The target is a BLUF domain-containing protein from Acetobacteraceae.

Target sequence: MRAYSNMRKPLTSGALYRLIYCSRNIIARVVPDASTPEGLEREIQAILAVARERNKASNVTGALLFTALGFAQVLEGAREVVEPLFERIGADPRHADVTVLSFTPTGRRSFPDWPMGFCGQPSPAATDPLAHLLADANFGGRRATTGSDVLRMLEHIVQRENEWIAA

Starting minibinder sequence: SERERVRRALRRLERAARRLVERGGGSLEEALRRLSRIYKKIIKNSGLSSKSKRRVKKRAFIFLFYLYIESR

The predicted pose of the binder on its target:
Amino acid sequence: MRAYSNMRKPLTSGALYRLIYCSRNIIARVVPDASTPEGLEREIQAILAVARERNKASNVTGALLFTALGFAQVLEGAREVVEPLFERIGADPRHADVTVLSFTPTGRRSFPDWPMGFCGQPSPAATDPLAHLLADANFGGRRATTGSDVLRMLEHIVQRENEWIAA
Amino acid sequence: SERERVRRALRRLERAARRLVERGGGSLEEALRRLSRIYKKIIKNSGLSSKSKRRVKKRAFIFLFYLYIESR
Repeated sequence: MRAYSNMRKPLTSGALYRLIYCSRNIIARVVPDASTPEGLEREIQAILAVARERNKASNVTGALLFTALGFAQVLEGAREVVEPLFERIGADPRHADVTVLSFTPTGRRSFPDWPMGFCGQPSPAATDPLAHLLADANFGGRRATTGSDVLRMLEHIVQRENEWIAA
Repeated sequence: SERERVRRALRRLERAARRLVERGGGSLEEALRRLSRIYKKIIKNSGLSSKSKRRVKKRAFIFLFYLYIESR
């Protein structure tokens, strides 16, 4: 019964959802090889490879900002795909203090060609945008606005190719 | 050298980003659009490789985002 209809139709015919979160980067604490620049890059590339394959298979698109202090990520897809995906992401030991900035229906994908766009800034910097975001648990009462700002920034910087930002 | 050209382009873009945020009153989206136009002008005659151009773009836009978040 369900094999014919469920496998050939989207399980949801409803709205596309977008989830935006940020989190604190603790890769160096829990991945021994990642305390070196080479090891960190290897770990990030492994994360991206797994995420891209999984997202392509489940029709999820998005983008990831990585800095020395943290992550900010956008995920777009059917609700019943994005929710369990985020539960797995939230349980990942390589980050902490995972905070949802927004999770809302949307009328379009911001990253339609990207299973996971990527921008990485691995070197510590006084000008790390995630420093201010991660320091304020309440986001100044501006959680949804902060999510929209992350989205707009990633839309402008994510291109067809992913780049590791070198010093 | 390529490295020096990257640094020069970044310095110009960082100055532009500061002006865009210091003017105030505009949204991040407006600032991003304006920085995109400035980026295209700077990079057109820069002599940079495609890889370096993309790197310069990403660093400049992350910097604009930092300034914007800090200013709020």

All structures described here, and every gain, loss or neutral effect, were computed rather than measured.

Trial 1 put glutamate in place of Leu32 and leucine in place of Phe65 in the starting binder, the first reference. The calculation strongly disfavored the pair. Leu32 had rested against the target's Arg152 and His156, and Phe65 against its Pro129, Asp149, Val150 and Met153. The mutant could not be placed reliably on the target. Both mutations reduced nonpolar surface, a plausible cause, but their shares cannot be separated.

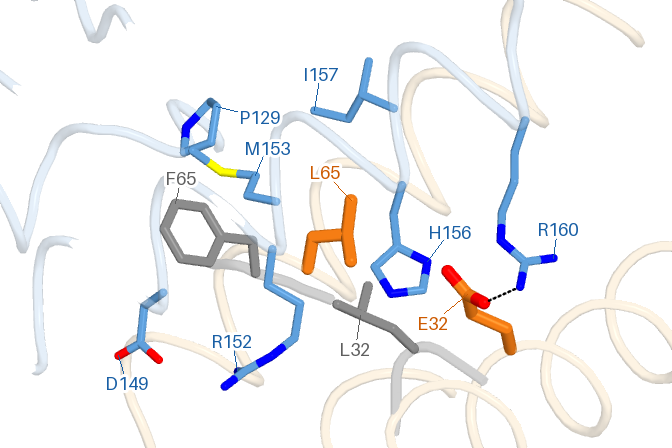
Leucine in place of Phe65 and glutamate in place of Leu32, with old side chains gray, new ones orange and target residues, including Pro129, Arg152, Met153 and His156, blue. Here and below, any dashes link polar atoms that lie close in one sampled model; a bond that most other predictions lack is treated as absent in the text.

In trial 2, tryptophan in place of the binder's Arg59 gave a large predicted loss. The arginine had lain against the target's Ile165 and hydrogen-bonded to the backbone of Ala166. No dependable model of the complex emerged, perhaps because a bulky, rigid ring could not follow the path of the flexible arginine.

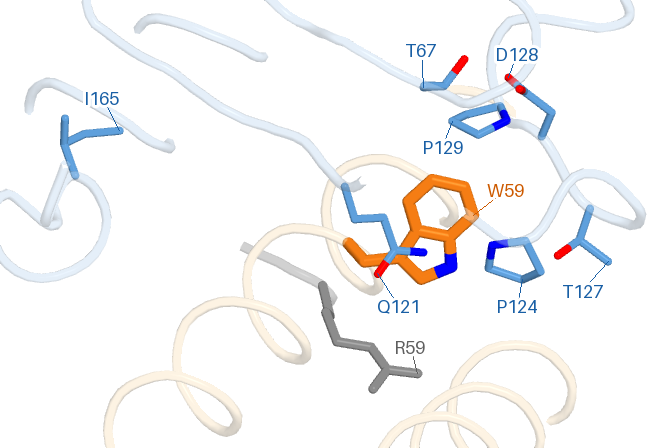
Tryptophan in place of Arg59, with target residues including Gln121, Thr127 and Ile165.

Trial 3, with valine in place of the binder's Phe65, was predicted to be severely damaging. This mutation alone left the binding mode uncertain. Valine is hydrophobic but short and branched, so it probably could not span the target patch from Pro129 to Met153 as the ring had.

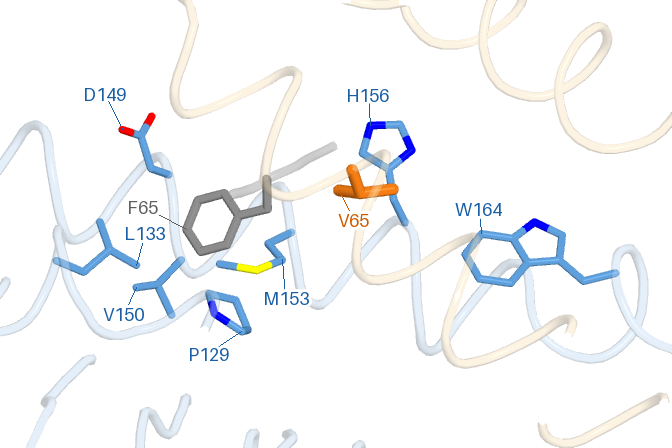
Valine in place of Phe65, with target residues including Pro129, Val150 and Met153.

Trial 4 placed serine in place of the binder's terminal Arg72 and underperformed in silico. Arginine had formed a salt bridge with the target's Asp149, while also lying against the like-charged Arg142. Serine only grazed Arg142, suggesting that the bridge was worth more than relief from the repulsion.

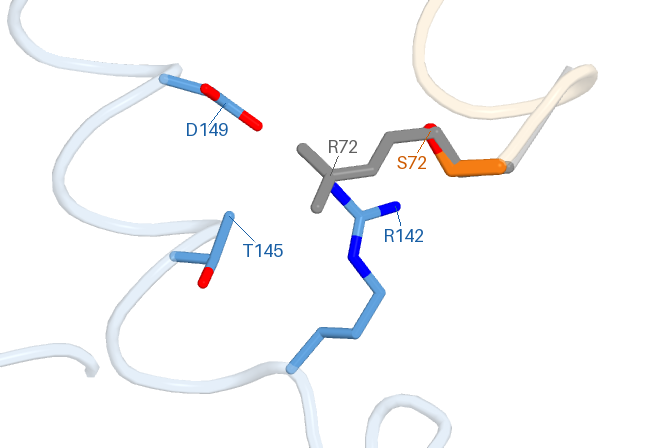
Serine in place of Arg72, with target Arg142, Thr145 and Asp149.

Alanine in place of Arg72, in trial 5, was also disfavored by the calculation. It too gave up the bridge to the target's Asp149 and scarcely reached Arg142. Since small polar and small nonpolar residues fared alike, the missing length and charge were the likely cause.

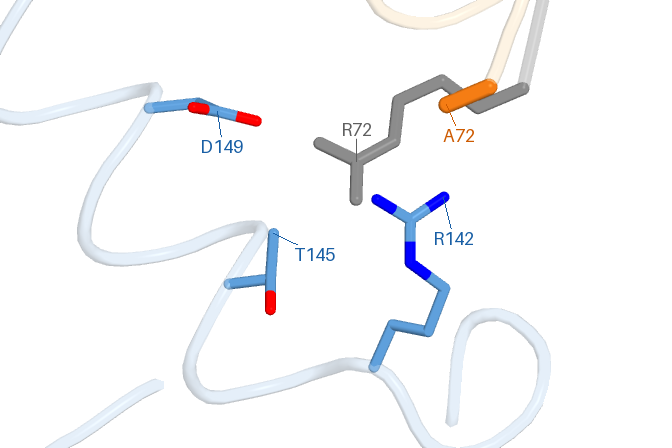
Alanine in place of Arg72, with target Arg142, Thr145 and Asp149.

Trial 6 combined serine in place of the binder's Leu32 with tyrosine in place of Phe65, for a large predicted loss. The complex could not be modelled with confidence. Serine offered little to pack against the target's Arg152 and His156, and tyrosine added a hydroxyl to a ring that had occupied a mostly nonpolar patch. Either could have been responsible.

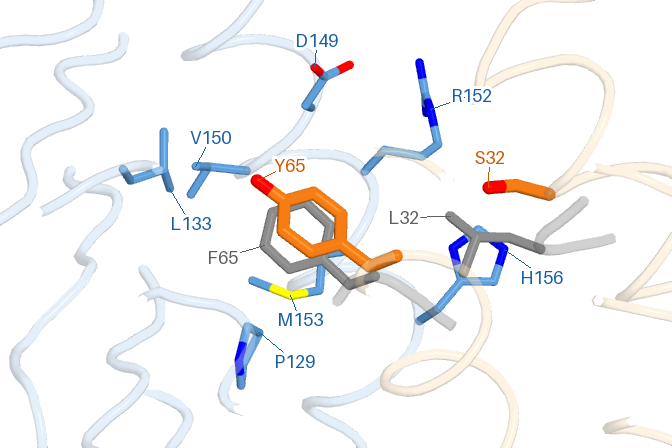
Tyrosine in place of Phe65 and serine in place of Leu32, with target residues including Val150, Arg152, Met153 and His156.

In trial 7 the binder received leucine in place of Arg33, tyrosine in place of Arg54, valine in place of Phe65 and asparagine in place of Tyr68. It badly underperformed in silico, again without a trustworthy placement. Arg33 and Tyr68 had hardly met the target, whereas Arg54 had formed a salt bridge with its Glu163. Valine at position 65 had been damaging enough on its own, so this trial revealed little about the other mutations.

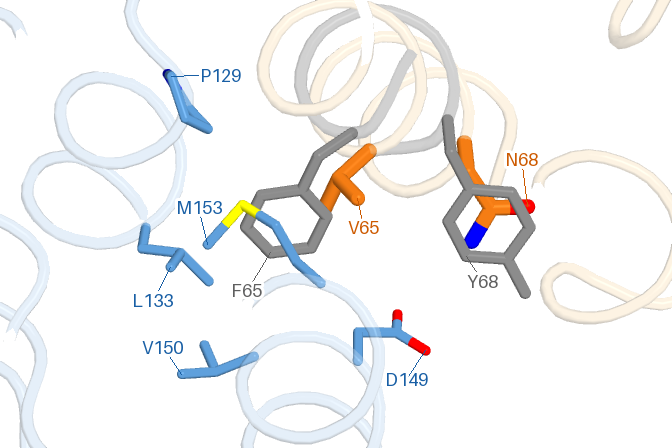
Valine in place of Phe65 and asparagine in place of Tyr68, with target residues including Pro129, Asp149 and Met153.

Trial 8 introduced aspartate in place of the binder's Glu29 and leucine in place of Ile69. The calculation strongly favored it, and it became the reference. Position 29 traded a salt bridge with the target's Arg152 for a hydrogen bond to His156. Isoleucine had touched only Leu133 of the target, while leucine also reached Pro129 and His132, perhaps because it branches farther from the backbone. Elsewhere, the binder's Tyr39, Lys40 and Lys57 came to rest on the target's Trp164. This suggested a broader resettling, which cannot be credited to either mutation alone.

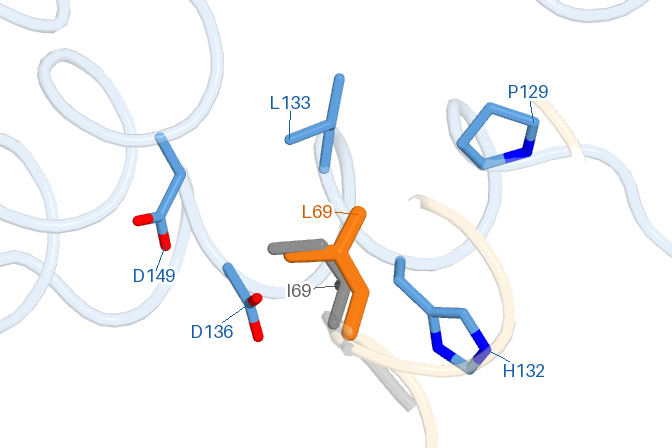
Leucine in place of Ile69, with target residues including Pro129, His132 and Leu133.

Methionine in place of the binder's Lys57 brought a predicted gain in trial 9 and was carried into the new reference. Lysine had packed against the target's Ile157 and Trp164 and hydrogen-bonded to the Ile157 backbone. Methionine kept the packing without the bond, and an uncharged chain plausibly suited these hydrophobic neighbors better. The binder's Leu32 backbone and Ser36 gained hydrogen bonds to the target's His156, and Tyr39 gained one to the Trp164 backbone. Meanwhile Asp29 lost its bond to His156, and Lys40 left Trp164.

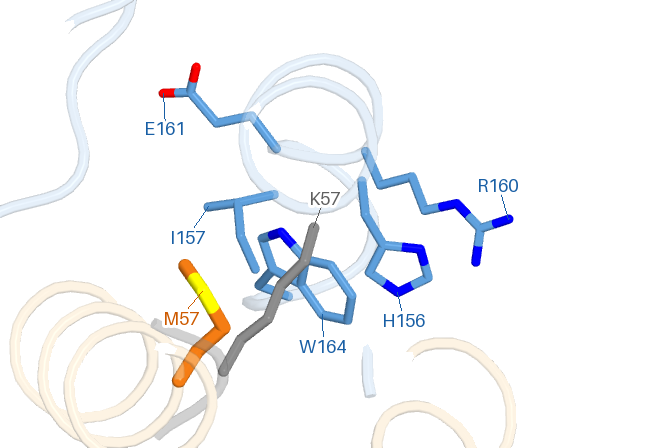
Methionine in place of Lys57, with target residues including Ile157 and Trp164.

Trial 10 tested arginine in place of the binder's Leu69, which was predicted to be very damaging. Arginine kept contact with the target's Leu133 and added a hydrogen bond to Thr146 and a salt bridge with Asp149, but it abandoned Pro129 and His132. The binder's Leu32 and Ser36 also lost their bonds to His156. The new polar contacts apparently did not repay the disturbed fit.

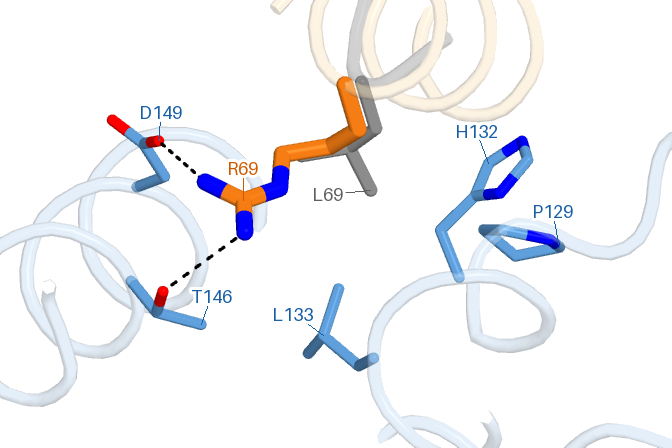
Arginine in place of Leu69, with target residues including Leu133, Thr146 and Asp149.

Trial 11 gave the binder valine in place of Lys44, leucine in place of Lys58, threonine in place of Tyr66 and tryptophan in place of Leu69. The result was a large predicted loss. Position 44 stayed peripheral, and Leu58 added contact with the target's Ile157, but Thr66 lost Asp128 and His132. Like arginine before it, Trp69 left the target's Pro129 and His132 for Thr146 and Asp149. That shared shift hinted that large residues fit poorly here, although no mutation was isolated.

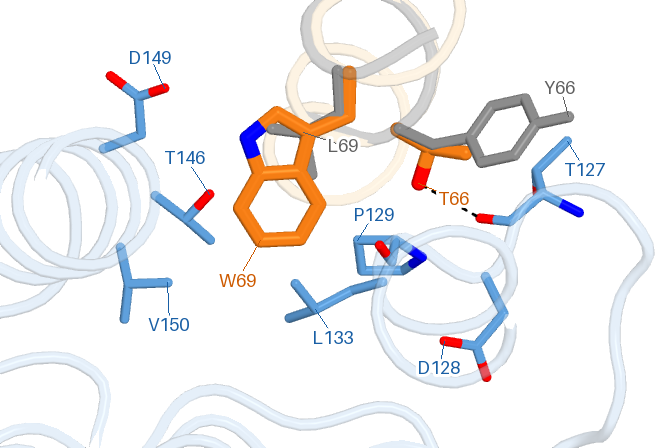
Tryptophan in place of Leu69 and threonine in place of Tyr66, with target residues including Thr127, Pro129, Leu133 and Thr146.

In trial 12 the binder took arginine in place of Lys53, histidine in place of Lys58, glycine in place of Phe61 and tyrosine in place of Phe63. It outperformed the reference in silico and replaced it, with all four mutations carried forward. Arg53 preserved hydrogen bonds to the target backbone at Ile165 and Ala167, and Tyr63 stayed on Thr127. Lys58 had simply touched the target's Cys119, whereas histidine also packed against Phe118 and hydrogen-bonded to the backbone of Phe118 and Gly120. Such exposed strand backbone suits a polar ring. Gly61 surrendered the packing of phenylalanine on the target's His156, Ile157 and Trp164, so the gain may have come despite that mutation.

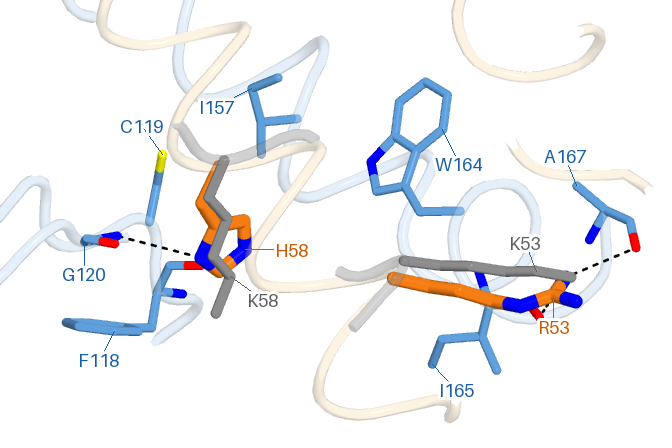
Arginine in place of Lys53 and histidine in place of Lys58, with target residues including Phe118, Gly120, Ile165 and Ala167.

Trial 13, with glutamate in place of the binder's Arg33 and glycine in place of Tyr66, was predicted to be tolerated without real gain, so the reference stood. Arg33 had only brushed the target's His156, while glutamate formed a salt bridge with Arg160. Glycine gave up most of the tyrosine's contact with the target's Thr127, Asp128, Pro129 and His132, though the binder's Leu67 moved onto Thr127. The effects may have cancelled, or both may have been small.

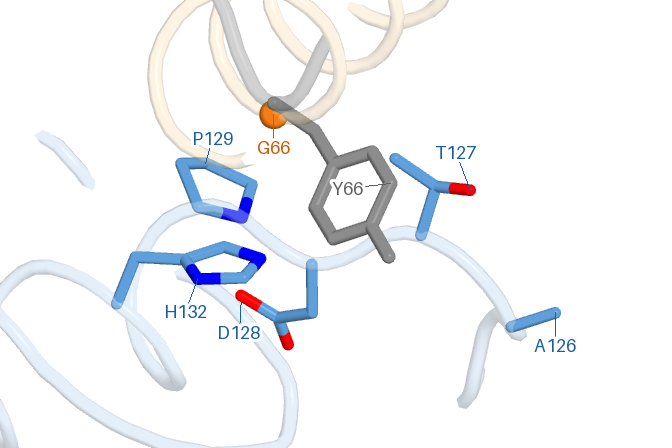
Glycine in place of Tyr66, with target residues including Thr127, Pro129 and His132.

Trial 14 paired glutamate in place of the binder's Arg33 with phenylalanine in place of Tyr39. The calculation was essentially indifferent, and neither was kept. Glu33 again bridged to the target's Arg160. Phe39 still lay against Trp164 but lacked the hydroxyl to bond to its backbone, and the binder's Lys40 lost a salt bridge with Glu163. Polar contacts seem to have been exchanged at little net cost.

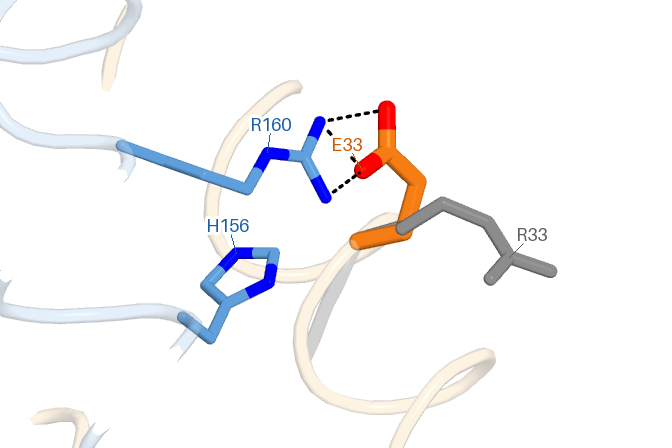
Glutamate in place of Arg33, with target His156 and Arg160.

Arginine in place of the binder's Lys44 and histidine in place of Phe65 were heavily disfavored by the calculation in trial 15. Position 44 went from marginal contact to no steady contact. Phe65 had nestled among the target's Leu65, Pro129, Leu133, Asp149, Val150 and Met153. Histidine kept only Met153 and turned to hydrogen-bond with His156. The polar ring's departure from this largely hydrophobic pocket was the likelier cause.

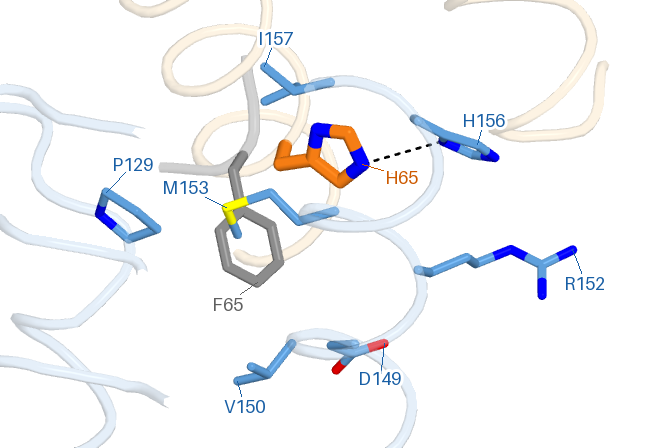
Histidine in place of Phe65, with target residues including Pro129, Met153 and His156.

Trial 16 used phenylalanine in place of the binder's Leu32 and glutamate in place of Arg33, with no appreciable predicted change, and the reference was retained. Phe32 extended its packing beyond the target's His156 to Met153 and Ile157 but lost the backbone hydrogen bond to His156. Glu33 once more paired with Arg160. The contacts did not explain why these additions brought no benefit.

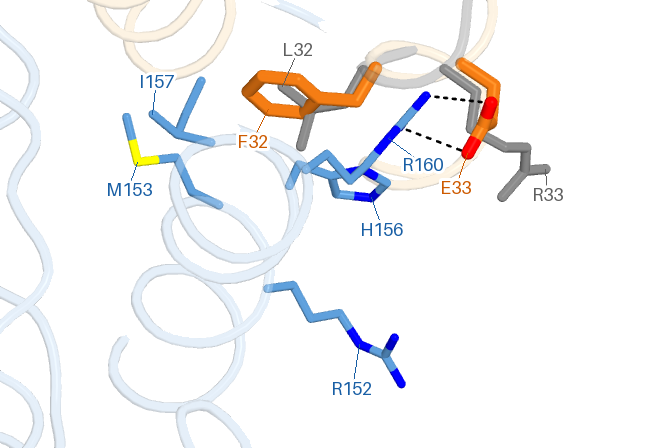
Phenylalanine in place of Leu32 and glutamate in place of Arg33, with target residues including Met153, His156, Ile157 and Arg160.

The best design was that of trial 12, a large predicted gain over the start with a confidently modelled interface. It carried Asp29, Arg53, Met57, His58, Gly61, Tyr63 and Leu69.

Final sequence: SERERVRRALRRLERAARRLVERGGGSLDEALRRLSRIYKKIIKNSGLSSKSRRRVMHRAGIYLFYLYLESR

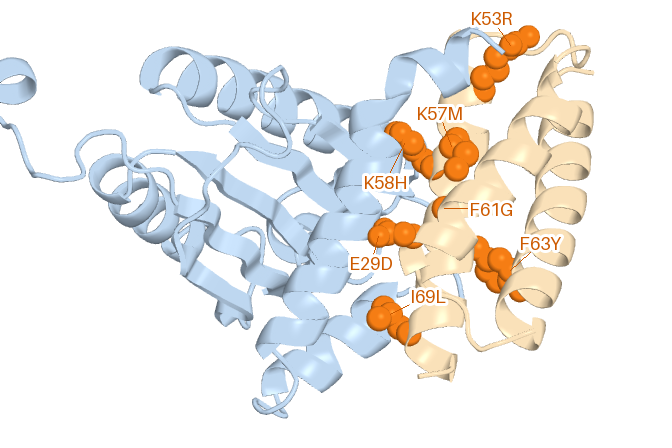
The final complex, with the target pale blue, the binder pale orange and side chains that differ from the start as orange spheres.

For this target, the predictions favor a hydrophobic core on the binder's third helix. This means phenylalanine at position 65 against the target's Pro129, Val150 and Met153, leucine at 69 against Pro129, His132 and Leu133, and methionine at 57 against Ile157 and Trp164. Around that core they favor arginine at binder position 72 to pair with the target's Asp149, and arginine over tryptophan at 59. Histidine at 58 and arginine at 53, both bonding to target backbone, belonged to a favored combination but were never tested alone.

Binder position 32 held leucine or phenylalanine against the target's His156, while its polar replacements appeared only in disfavored pairs. Positions 33, 39, 61 and 66 looked more forgiving in the combinations tried. The predictions argue against smaller or more polar residues at 65, large ones at 69 and short ones at 72, and against giving up snug hydrophobic packing for an extra salt bridge.